Engineer: The target is a fibronectin type-III domain-containing protein from unclassified Bacteroidota: MEEPSYREEENTVKPADKEESNADAVEWGPTSTTVTTDSITDISRTSAKAGGYVINPDDDLIITAGVCFSTESNPVAYEDDSFVLQGISDSGEGFTLNLENLAPNTLYYAKAFVAVWTWSNFGLAYGNEVTFTTGQ

The starting design is a 63-residue minibinder: QTEKERLRKGFAKFVRKQEAELQKKLKEMKAKGKSKKEMSKAIAEFIEKVEEAQEELNFLLSQ

Here is the predicted structure of the unmutated complex.
């Protein structure tokens, strides 16, 4: 398995919510695309249902949409606990995914994210942060 | 859960590598004046790879 060499600089991304955001990574630039983070539902000892809703007013090409999560606040996409859920997501489209194999009785922080190609640059947007606690 | 953590980390590294390669390809295509349709095709190929890897991850995590 090969590890991407530039990831170290790219892991420094800004938190995002419903507002347009730019990542701190050298390769991220501005985008009008936004995402909201759904409330977490179907919470079990080791799983939960997550999702988001993408608004893509300039019709940027969606590369990935997903949910990142962590036991620390401000989770970052593409880190150890990130999920990448691929779907073509047009403006006004929601997505859902399952968070699996979570630790029981544990507080998690989660944010939806979307990565796009804007025809000029790559953009990364985060949704609002939500919290949930898995069952015992 | 150490093994499950390792599997997730491997998946995340794979996806970042594929995204890095796509970013380079899209920048090159932009520089060559390639169309929106051509870029969308490159993105669709990336999507396919990630979906296959995620299904494999889900299977391994269920063991």
């Amino acid at each position: 398995m090969e590890e991407p060499s530039y990831r170290e600089e790219e892991n420094t991304v800004k938190p995002a919510d419903k507002e347009e955001s730019n990542a701190d990574a050298v390769e991220w630039g501005p985008t009008s695309t936004t995402v909201t983070t759904d409330s977490i539902t179907d919470i079990s000892r080791t799983s939960a249902k997550a999702g988001g809703y993408v608004i893509n007013p300039d019709d940027d090409l969606i590369i990935t949409a997903g949910v990142c999560f962590s036991t620390e606040s401000n989770p970052v996409a593409y880190e150890d606990d990130s999920f990448v859920l691929q779907g073509i997501s047009d403006s006004g489209e929601g997505f859902t995914l399952n968070l699996e194999n979570l630790a029981p009785n544990t507080l998690y922080y989660a944010k939806a994210f979307v990565a796009v190609w804007t025809w000029s640059n790559f953009g990364l947007a985060y949704g609002n942060e939500v919290t949930f606690t898995t069952g015992q | 859960q150490t093994e499950k953590e390792r599997l997730r980390k491997g998946f995340a590294k794979f996806v970042r590598k594929q995204e890095a390669e796509l970013q380079k390809k899209l920048k090159e295509m932009k520089a060559k004046g390639k169309s929106k349709k051509e870029m969308s095709k490159a993105i669709a190929e990336f999507i396919e790879k990630v979906e296959e890897a995620q299904e494999e991850l889900n299977f391994l995590l269920s063991q």

Where does it sit?

Analyst: Its two helices lie across the target's Leu61, Ile63, Tyr78, Trp117, Trp119 and Phe122, with polar links that include target Asp59 and Asn101. The structures, and every verdict on whether binding rises, falls or holds, are computed rather than measured. Each mutant is built on the best design so far, the incumbent, and compared with it. Only improvements carry forward.

Engineer: Binder Gln54, in helix 2, grazes target Val84 and Leu85. Is the Gln54→Ile mutant a stronger binder than the start, or a weaker one?

Analyst: A weaker one, by prediction, with no reliable placement on the target. Isoleucine cannot hydrogen-bond through its side chain, which may matter, but such faint starting contacts leave the cause open.

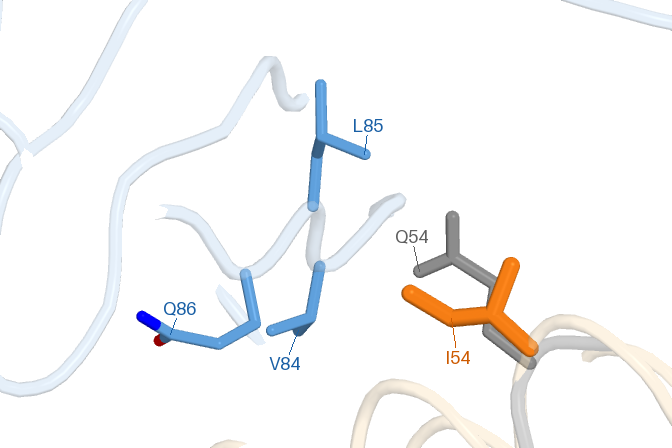
Gln54→Ile overlaid on the earlier pose near target Val84 and Leu85, with the old side chain gray, the new one orange and target residues blue. Each close-up shows one of several predicted models, with close polar atoms joined by dashes; some don't hold up in repeat predictions, and the text doesn't count them.

Engineer: Binder Gln23, in helix 1, rests on target Phe122. In helix 2, Phe46 meets target Ile63 and Thr64, while Glu51 has no lasting partner. Do Gln23→Phe, Phe46→Met and Glu51→Leu weaken or strengthen the grip?

Analyst: They greatly strengthen the predicted grip, and all three carry forward. Phe23 nestles among target Val26, Trp28, Ile63 and Phe122, Leu51 reaches target Leu85, and Met46 only skims the old partners. Added nonpolar burial probably helps, though no single substitution can take the credit.

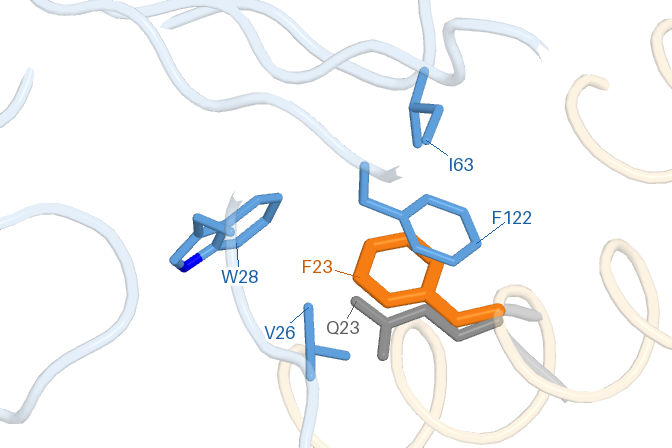
Gln23→Phe, with the old binder overlaid on the new pose, near target Val26, Trp28, Ile63 and Phe122.

Engineer: Binder Glu19, in helix 1, touches and hydrogen-bonds to target Tyr78. Does Glu19→Leu impair binding?

Analyst: No, it improves modelled binding and joins the incumbent. Leucine lies against target Trp28, Tyr78 and Phe122. These aromatic surroundings seem to suit a hydrocarbon better than a carboxylate, which is costly to strip of water even when it makes a hydrogen bond.

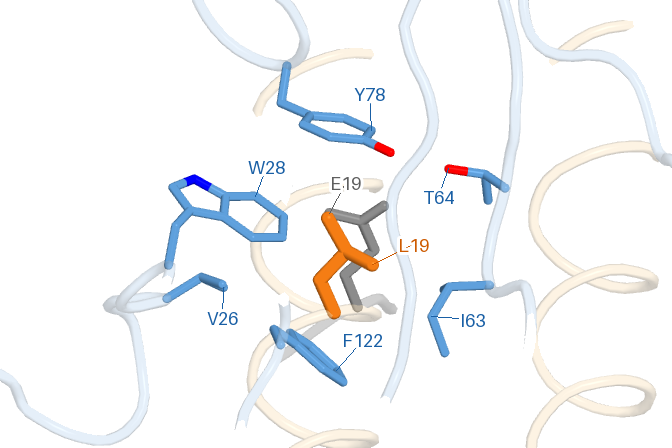
Glu19→Leu beside target Trp28, Tyr78 and Phe122.

Engineer: Binder Leu22, in helix 1, contacts target Ile63 and Phe122; Met39, in helix 2, contacts target Trp117 and Trp119. Are Leu22→Ile and Met39→Phe favourable or unfavourable?

Analyst: Neither; the prediction is neutral, so the incumbent stays. Phe39 keeps both tryptophans, while Ile22 merely brushes target Ile63. Elsewhere one salt bridge replaces another, so gains and losses may cancel.

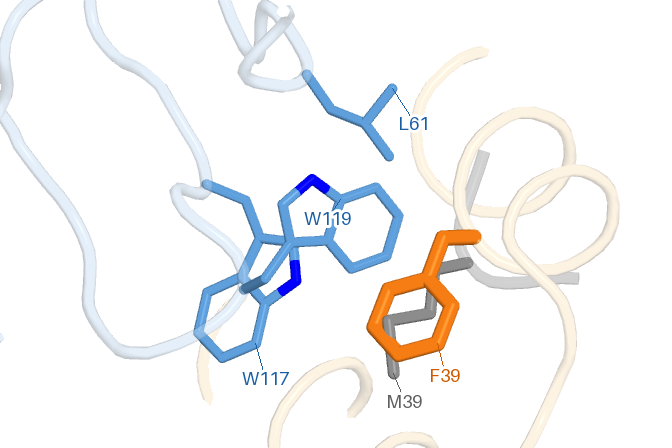
Met39→Phe beside target Leu61, Trp117 and Trp119.

Engineer: In binder helix 1, Phe11 touches target Phe83, and Lys30 leans on target Trp119 and hydrogen-bonds to its backbone. Glu52, in helix 2, is unengaged. Is binding lost with Phe11→Tyr, Lys30→Gln and Glu52→Ala?

Analyst: No, it is predicted to be preserved. Tyr11 and Gln30 reproduce the old contacts, which likely explains the tie. Gln30 also meets target Trp117, and Ala52 stays free.

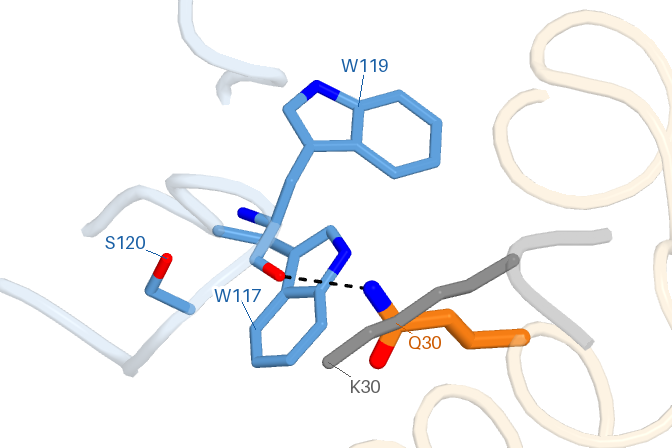
Lys30→Gln beside target Trp117, Trp119 and Ser120.

Engineer: In binder helix 1, Val15 contacts target Tyr78, Phe83 and Leu85. Arg16 lies on that tyrosine, hydrogen-bonds to its backbone and pairs with target Glu79. Ile43, in helix 2, covers target Leu61 and Ile63. Do Val15→Leu, Arg16→Leu and Ile43→Val weaken or strengthen the association?

Analyst: They weaken it sharply in the model. All three retain their packing partners, but Leu16 forfeits the hydrogen bond and salt bridge. That is a plausible cause, although the other size changes could contribute.

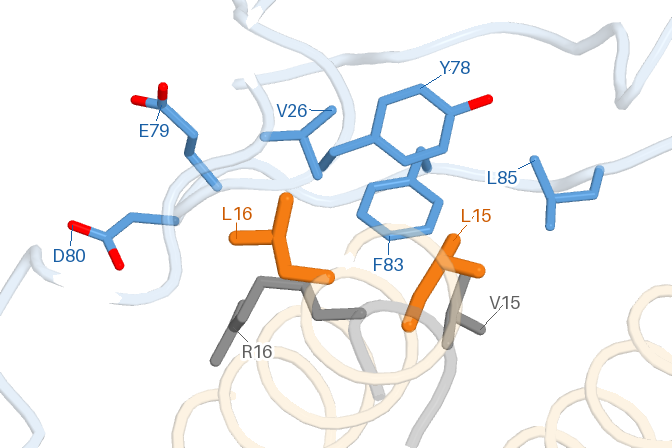
Arg16→Leu and Val15→Leu beside target Tyr78, Glu79, Phe83 and Leu85.

Engineer: Along binder helix 1, Ala12 touches target Phe83, Phe23 now touches target Trp117, Asn121 and Phe122, and Leu26 shares that tryptophan. Do Ala12→Glu, Phe23→Leu and Leu26→Thr make a stronger or weaker binder?

Analyst: A far weaker one is predicted, without a trustworthy bound arrangement. Putting charged or polar groups against aromatic rings may be responsible.

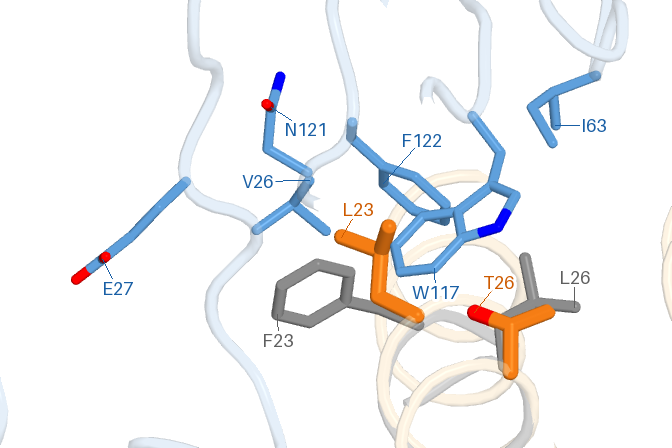
Phe23→Leu and Leu26→Thr overlaid on the earlier pose near target Trp117, Asn121 and Phe122.

Engineer: Binder Leu19 and Phe23 both face target aromatics, including Phe122; Lys37, in helix 2, has no regular partner. What do Leu19→Arg, Phe23→Glu and Lys37→Glu do to the grip?

Analyst: They severely weaken the computed grip, and no convincing complex emerges. Burying new charges in the aromatic patch is the likely difficulty.

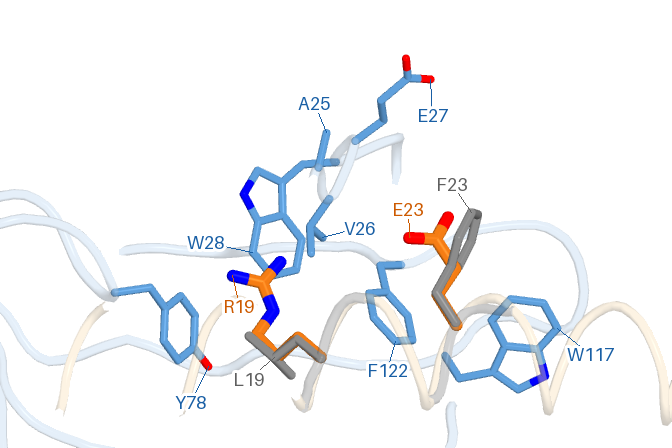
Leu19→Arg and Phe23→Glu overlaid on the earlier pose near target Trp28, Tyr78 and Phe122.

Engineer: Lys34, in the binder's loop, just brushes target Trp119. Does Lys34→Phe impair binding?

Analyst: No, predicted binding is left intact. The ring makes the same glancing contact, apparently too peripheral to add anything.

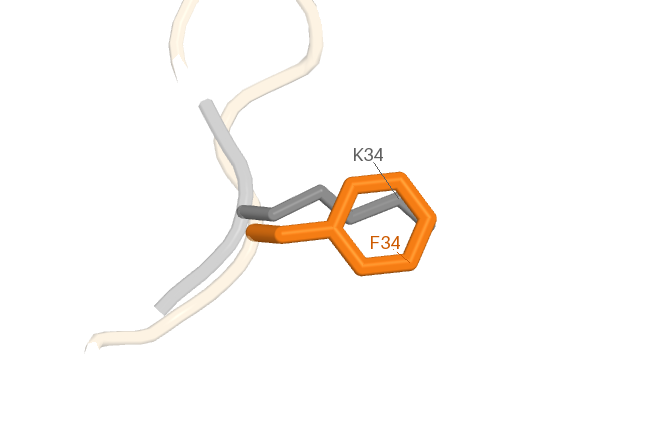
Lys34→Phe, with no target residue near enough to draw.

Engineer: Binder Lys9, in helix 1, touches target Asp80, and Leu19 contacts target Trp28, Tyr78 and Phe122. State whether Lys9→Glu with Leu19→Ala is favourable or unfavourable.

Analyst: Strongly unfavourable, as modelled. Glu9 puts a negative charge beside the aspartate, and Ala19 scarcely reaches target Val26 and Phe122. Repulsion and lost packing could both contribute.

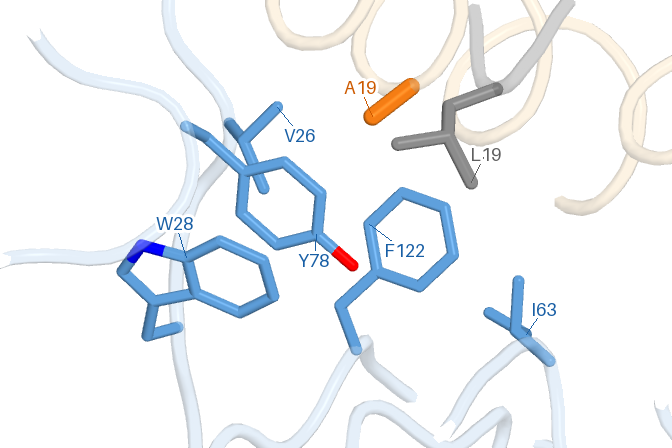
Leu19→Ala beside target Val26, Trp28, Tyr78 and Phe122.

Engineer: Binder Lys30, Lys36 and Gln54 now hydrogen-bond to the target backbone at Trp119, Asp59 and Leu85, respectively. Is binding lost with Lys30→Thr, Lys36→Tyr and Gln54→Ile?

Analyst: Yes, predicted binding declines steeply, leaving no dependable pose. Losing those backbone bonds may explain it. Ile54 is already unfavourable alone in the starting design, but its share here is unknown.

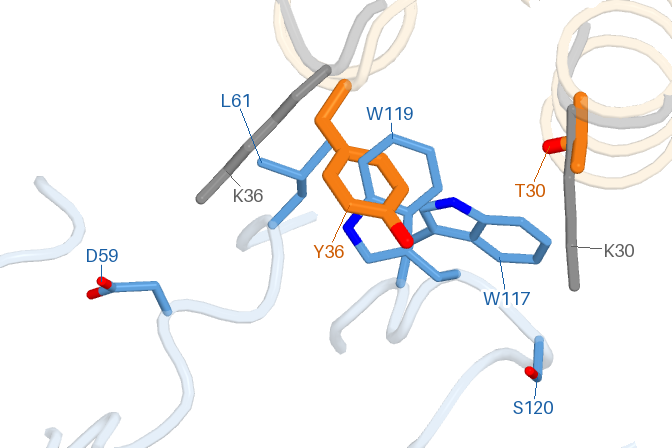
Lys36→Tyr and Lys30→Thr overlaid on the earlier pose near target Asp59, Leu61 and Trp119.

Engineer: Binder Phe23 lies on target Trp117, Asn121 and Phe122, and Leu26 on the same tryptophan. Do Phe23→Gln and Leu26→Phe weaken or strengthen the association?

Analyst: They strengthen it in the prediction, and both enter the incumbent. Phe26 spans target Trp117 and Phe122. The restored Gln23 touches target Phe122 and hydrogen-bonds to the backbone of target Glu27. Binder Lys27 and Lys36 gain salt bridges to target Glu27 and Asp59. Moving the ring a helical turn along may preserve aromatic packing while making room for polar contacts.

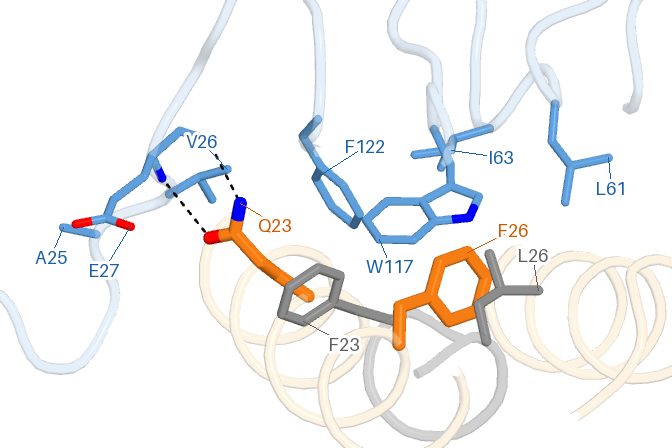
Phe23→Gln and Leu26→Phe beside target Glu27, Trp117 and Phe122.

Engineer: Binder Leu57, in helix 2, makes no persistent contact. Is the Leu57→Phe mutant stronger or weaker than the incumbent?

Analyst: Neither; it is expected to bind equivalently. Phenylalanine finds no stable partner either, so its extra surface presumably goes unused.

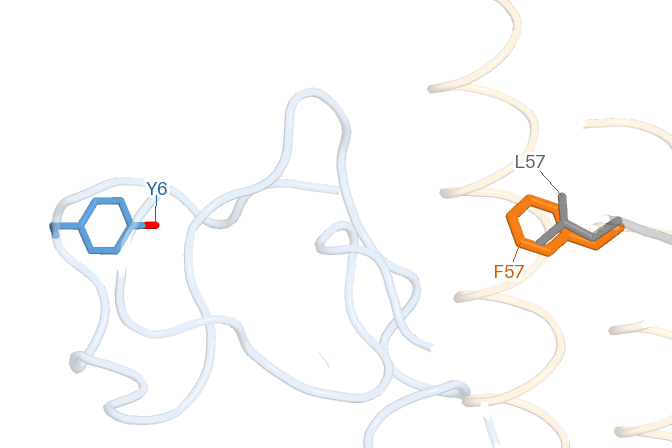
Leu57→Phe near target Tyr6.

Engineer: Binder Ile43 covers target Leu61 and Ile63. Does Ile43→Met loosen or tighten the grip?

Analyst: Neither, the modelled grip is essentially unchanged. Methionine keeps both partners and adds target Ile62, while nearby packing rearranges. It seems to do the same hydrophobic job.

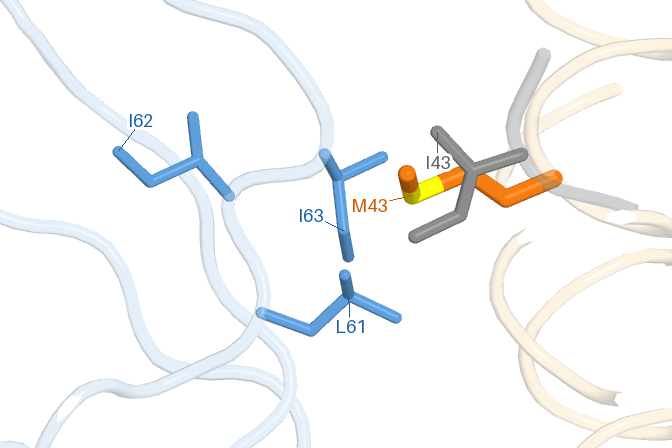
Ile43→Met beside target Leu61, Ile62 and Ile63.

Engineer: Binder Ile43 remains on that strand, with Phe26 against target Trp117 and Phe122. Do Phe26→Arg and Ile43→Leu impair binding?

Analyst: Yes, computed binding is impaired. Both keep their partners, Leu43 adds target Trp117, and Arg26 hydrogen-bonds to the target backbone at Trp119 and Ser120. However, binder Lys30 loses its own backbone bond there. The new bonds may not repay the cost of burying a charge.

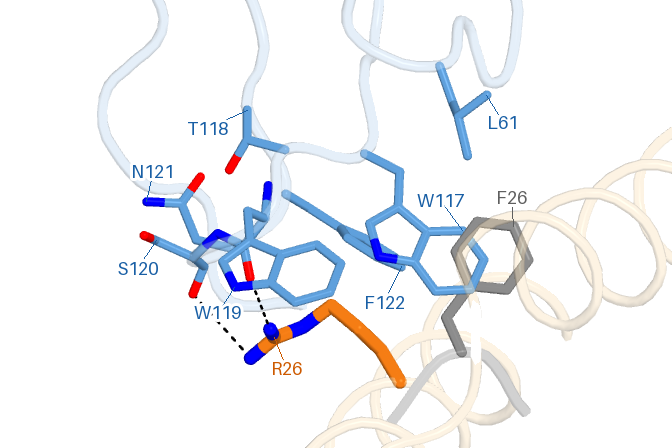
Phe26→Arg beside target Trp117, Trp119, Ser120 and Phe122.

Engineer: Binder Gly10, in helix 1, is unengaged, Leu19 now rests on target Tyr78, and Ser35, in the binder's loop, skims target Trp119. Are Gly10→Trp, Leu19→Trp and Ser35→Val favourable or unfavourable?

Analyst: Very unfavourable, by prediction. Trp10 and Val35 find no firm contact. Trp19 reaches target Trp28, Thr64, Tyr78 and Ala115, but the binder shifts and its Arg16 loses the hydrogen bond and salt bridge. The indole may be too bulky at position 19.

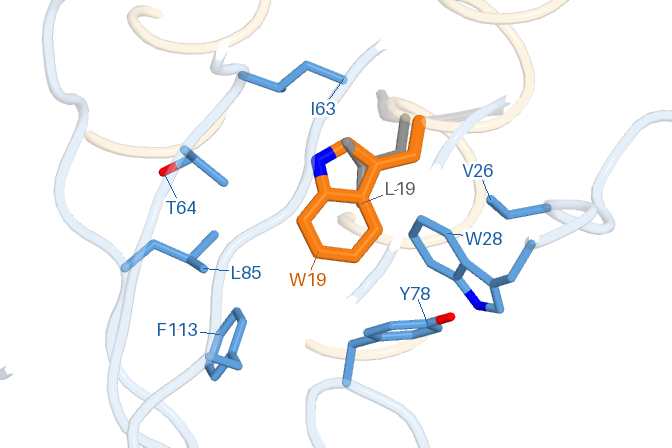
Leu19→Trp beside target Trp28, Thr64 and Tyr78.

Engineer: Binder Phe26 contacts target Trp117 and Phe122, and Met39 contacts target Trp117 and Trp119. Is binding lost with Phe26→Ile and Met39→His?

Analyst: No, it holds in the model. Both retain those partners, and His39 adds a hydrogen bond to target Trp117. A ring at binder position 26 therefore seems dispensable, at least in this pairing.

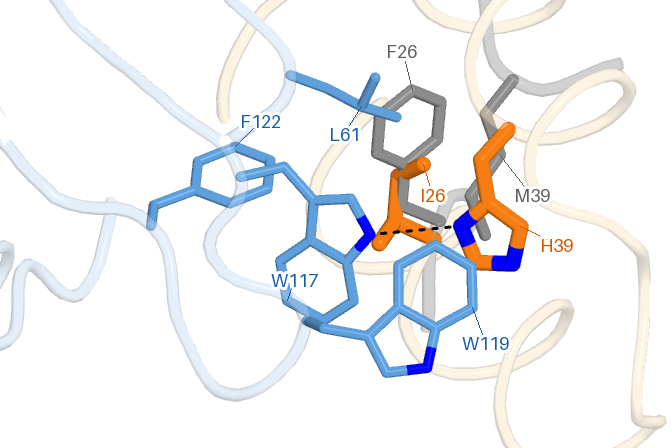
Met39→His and Phe26→Ile beside target Trp117, Trp119 and Phe122.

Engineer: In binder helix 1, Phe11 touches target Phe83, Phe14 is free, and Phe26 still spans target Trp117 and Phe122. Do Phe11→His, Phe14→Trp and Phe26→Tyr weaken or strengthen the association?

Analyst: They greatly weaken the predicted association. The binder moves, with His11 and Trp14 meeting target Tyr6. Tyr26 leaves target Phe122 and hydrogen-bonds to the backbone of target Trp119, while binder Arg8 loses its bond to target Asn101. Disturbed packing at both ends of the helix may be to blame.

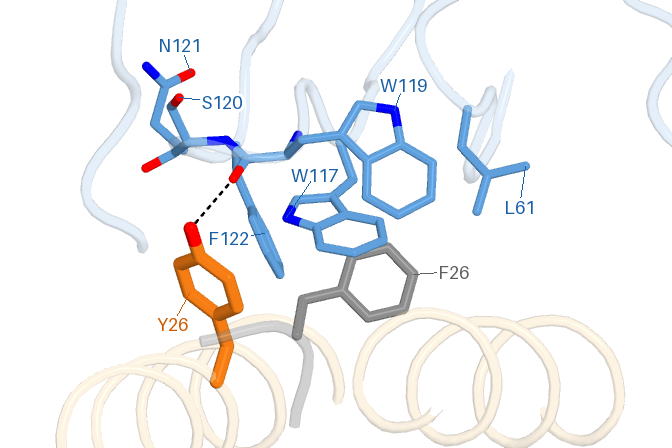
Phe26→Tyr beside target Trp117, Trp119, Ser120 and Phe122.

Engineer: Binder Leu22 rests on target Phe122. Lys34 grazes target Trp119, and Ser40, in helix 2, grazes target Leu61. Do Leu22→Phe, Lys34→Gln and Ser40→Glu give a stronger or weaker binder?

Analyst: A much weaker one, as computed. Phe22 contacts target Trp117 and Phe122, while binder Phe26 loses the latter, suggesting that the rings compete. Glu40 brings a charge against target Trp119, Gln34 is free, and binder Arg8 again releases target Asn101. These effects cannot be separated.

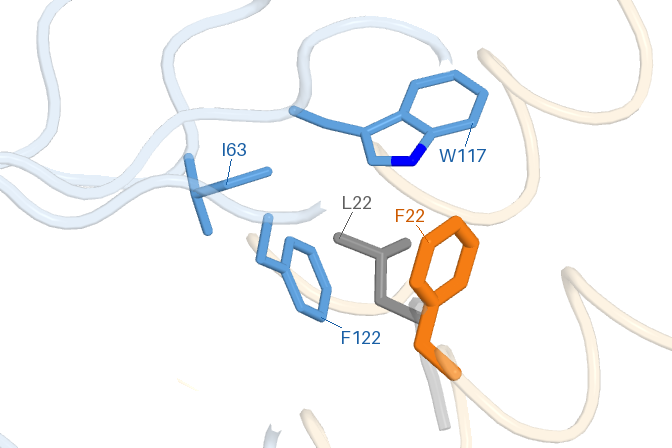
Leu22→Phe beside target Ile63, Trp117 and Phe122.

Engineer: Which design is best overall?

Analyst: The one carrying Glu19→Leu, Leu26→Phe, Phe46→Met and Glu51→Leu, with position 23 back to glutamine. It has a confidently modelled interface and is predicted to bind far better than the start: QTEKERLRKGFAKFVRKQLAELQKKFKEMKAKGKSKKEMSKAIAEMIEKVLEAQEELNFLLSQ

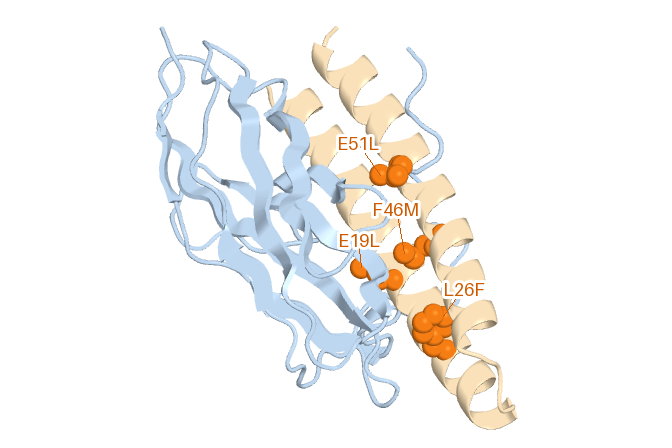
The final complex, with the target pale blue, the binder pale orange and side chains that differ from the start as orange spheres.

Engineer: What does this target want from a binder?

Analyst: The predictions favour a fitted hydrophobic face on helix 1. The clearest case is a medium-sized nonpolar residue, leucine, at binder position 19 against target Tyr78. Position 26 suits a hydrophobe against target Trp117 and Phe122, with phenylalanine working well alongside Gln23. Binder Phe11, Ala12 and Val15 cover target Phe83, and on helix 2, position 43 accepts isoleucine or methionine against target Leu61 and Ile63.

Around that face, the predictions favour long polar side chains that reach backbone groups and acids. Binder Arg8 engages target Asn101, Arg16 target Tyr78 and Glu79, Gln23 and Lys27 target Glu27, Lys30 target Trp119, Lys36 target Asp59, and Gln54 target Leu85.

They argue against isoleucine at binder position 54, charges within the aromatic patch, an acid beside target Asp80, a much smaller or larger residue at 19, and extra bulk at 22. Most of these warnings come from combined substitutions, so they remain inferences. Adding rings at the peripheral positions 34 and 57 brings no predicted gain.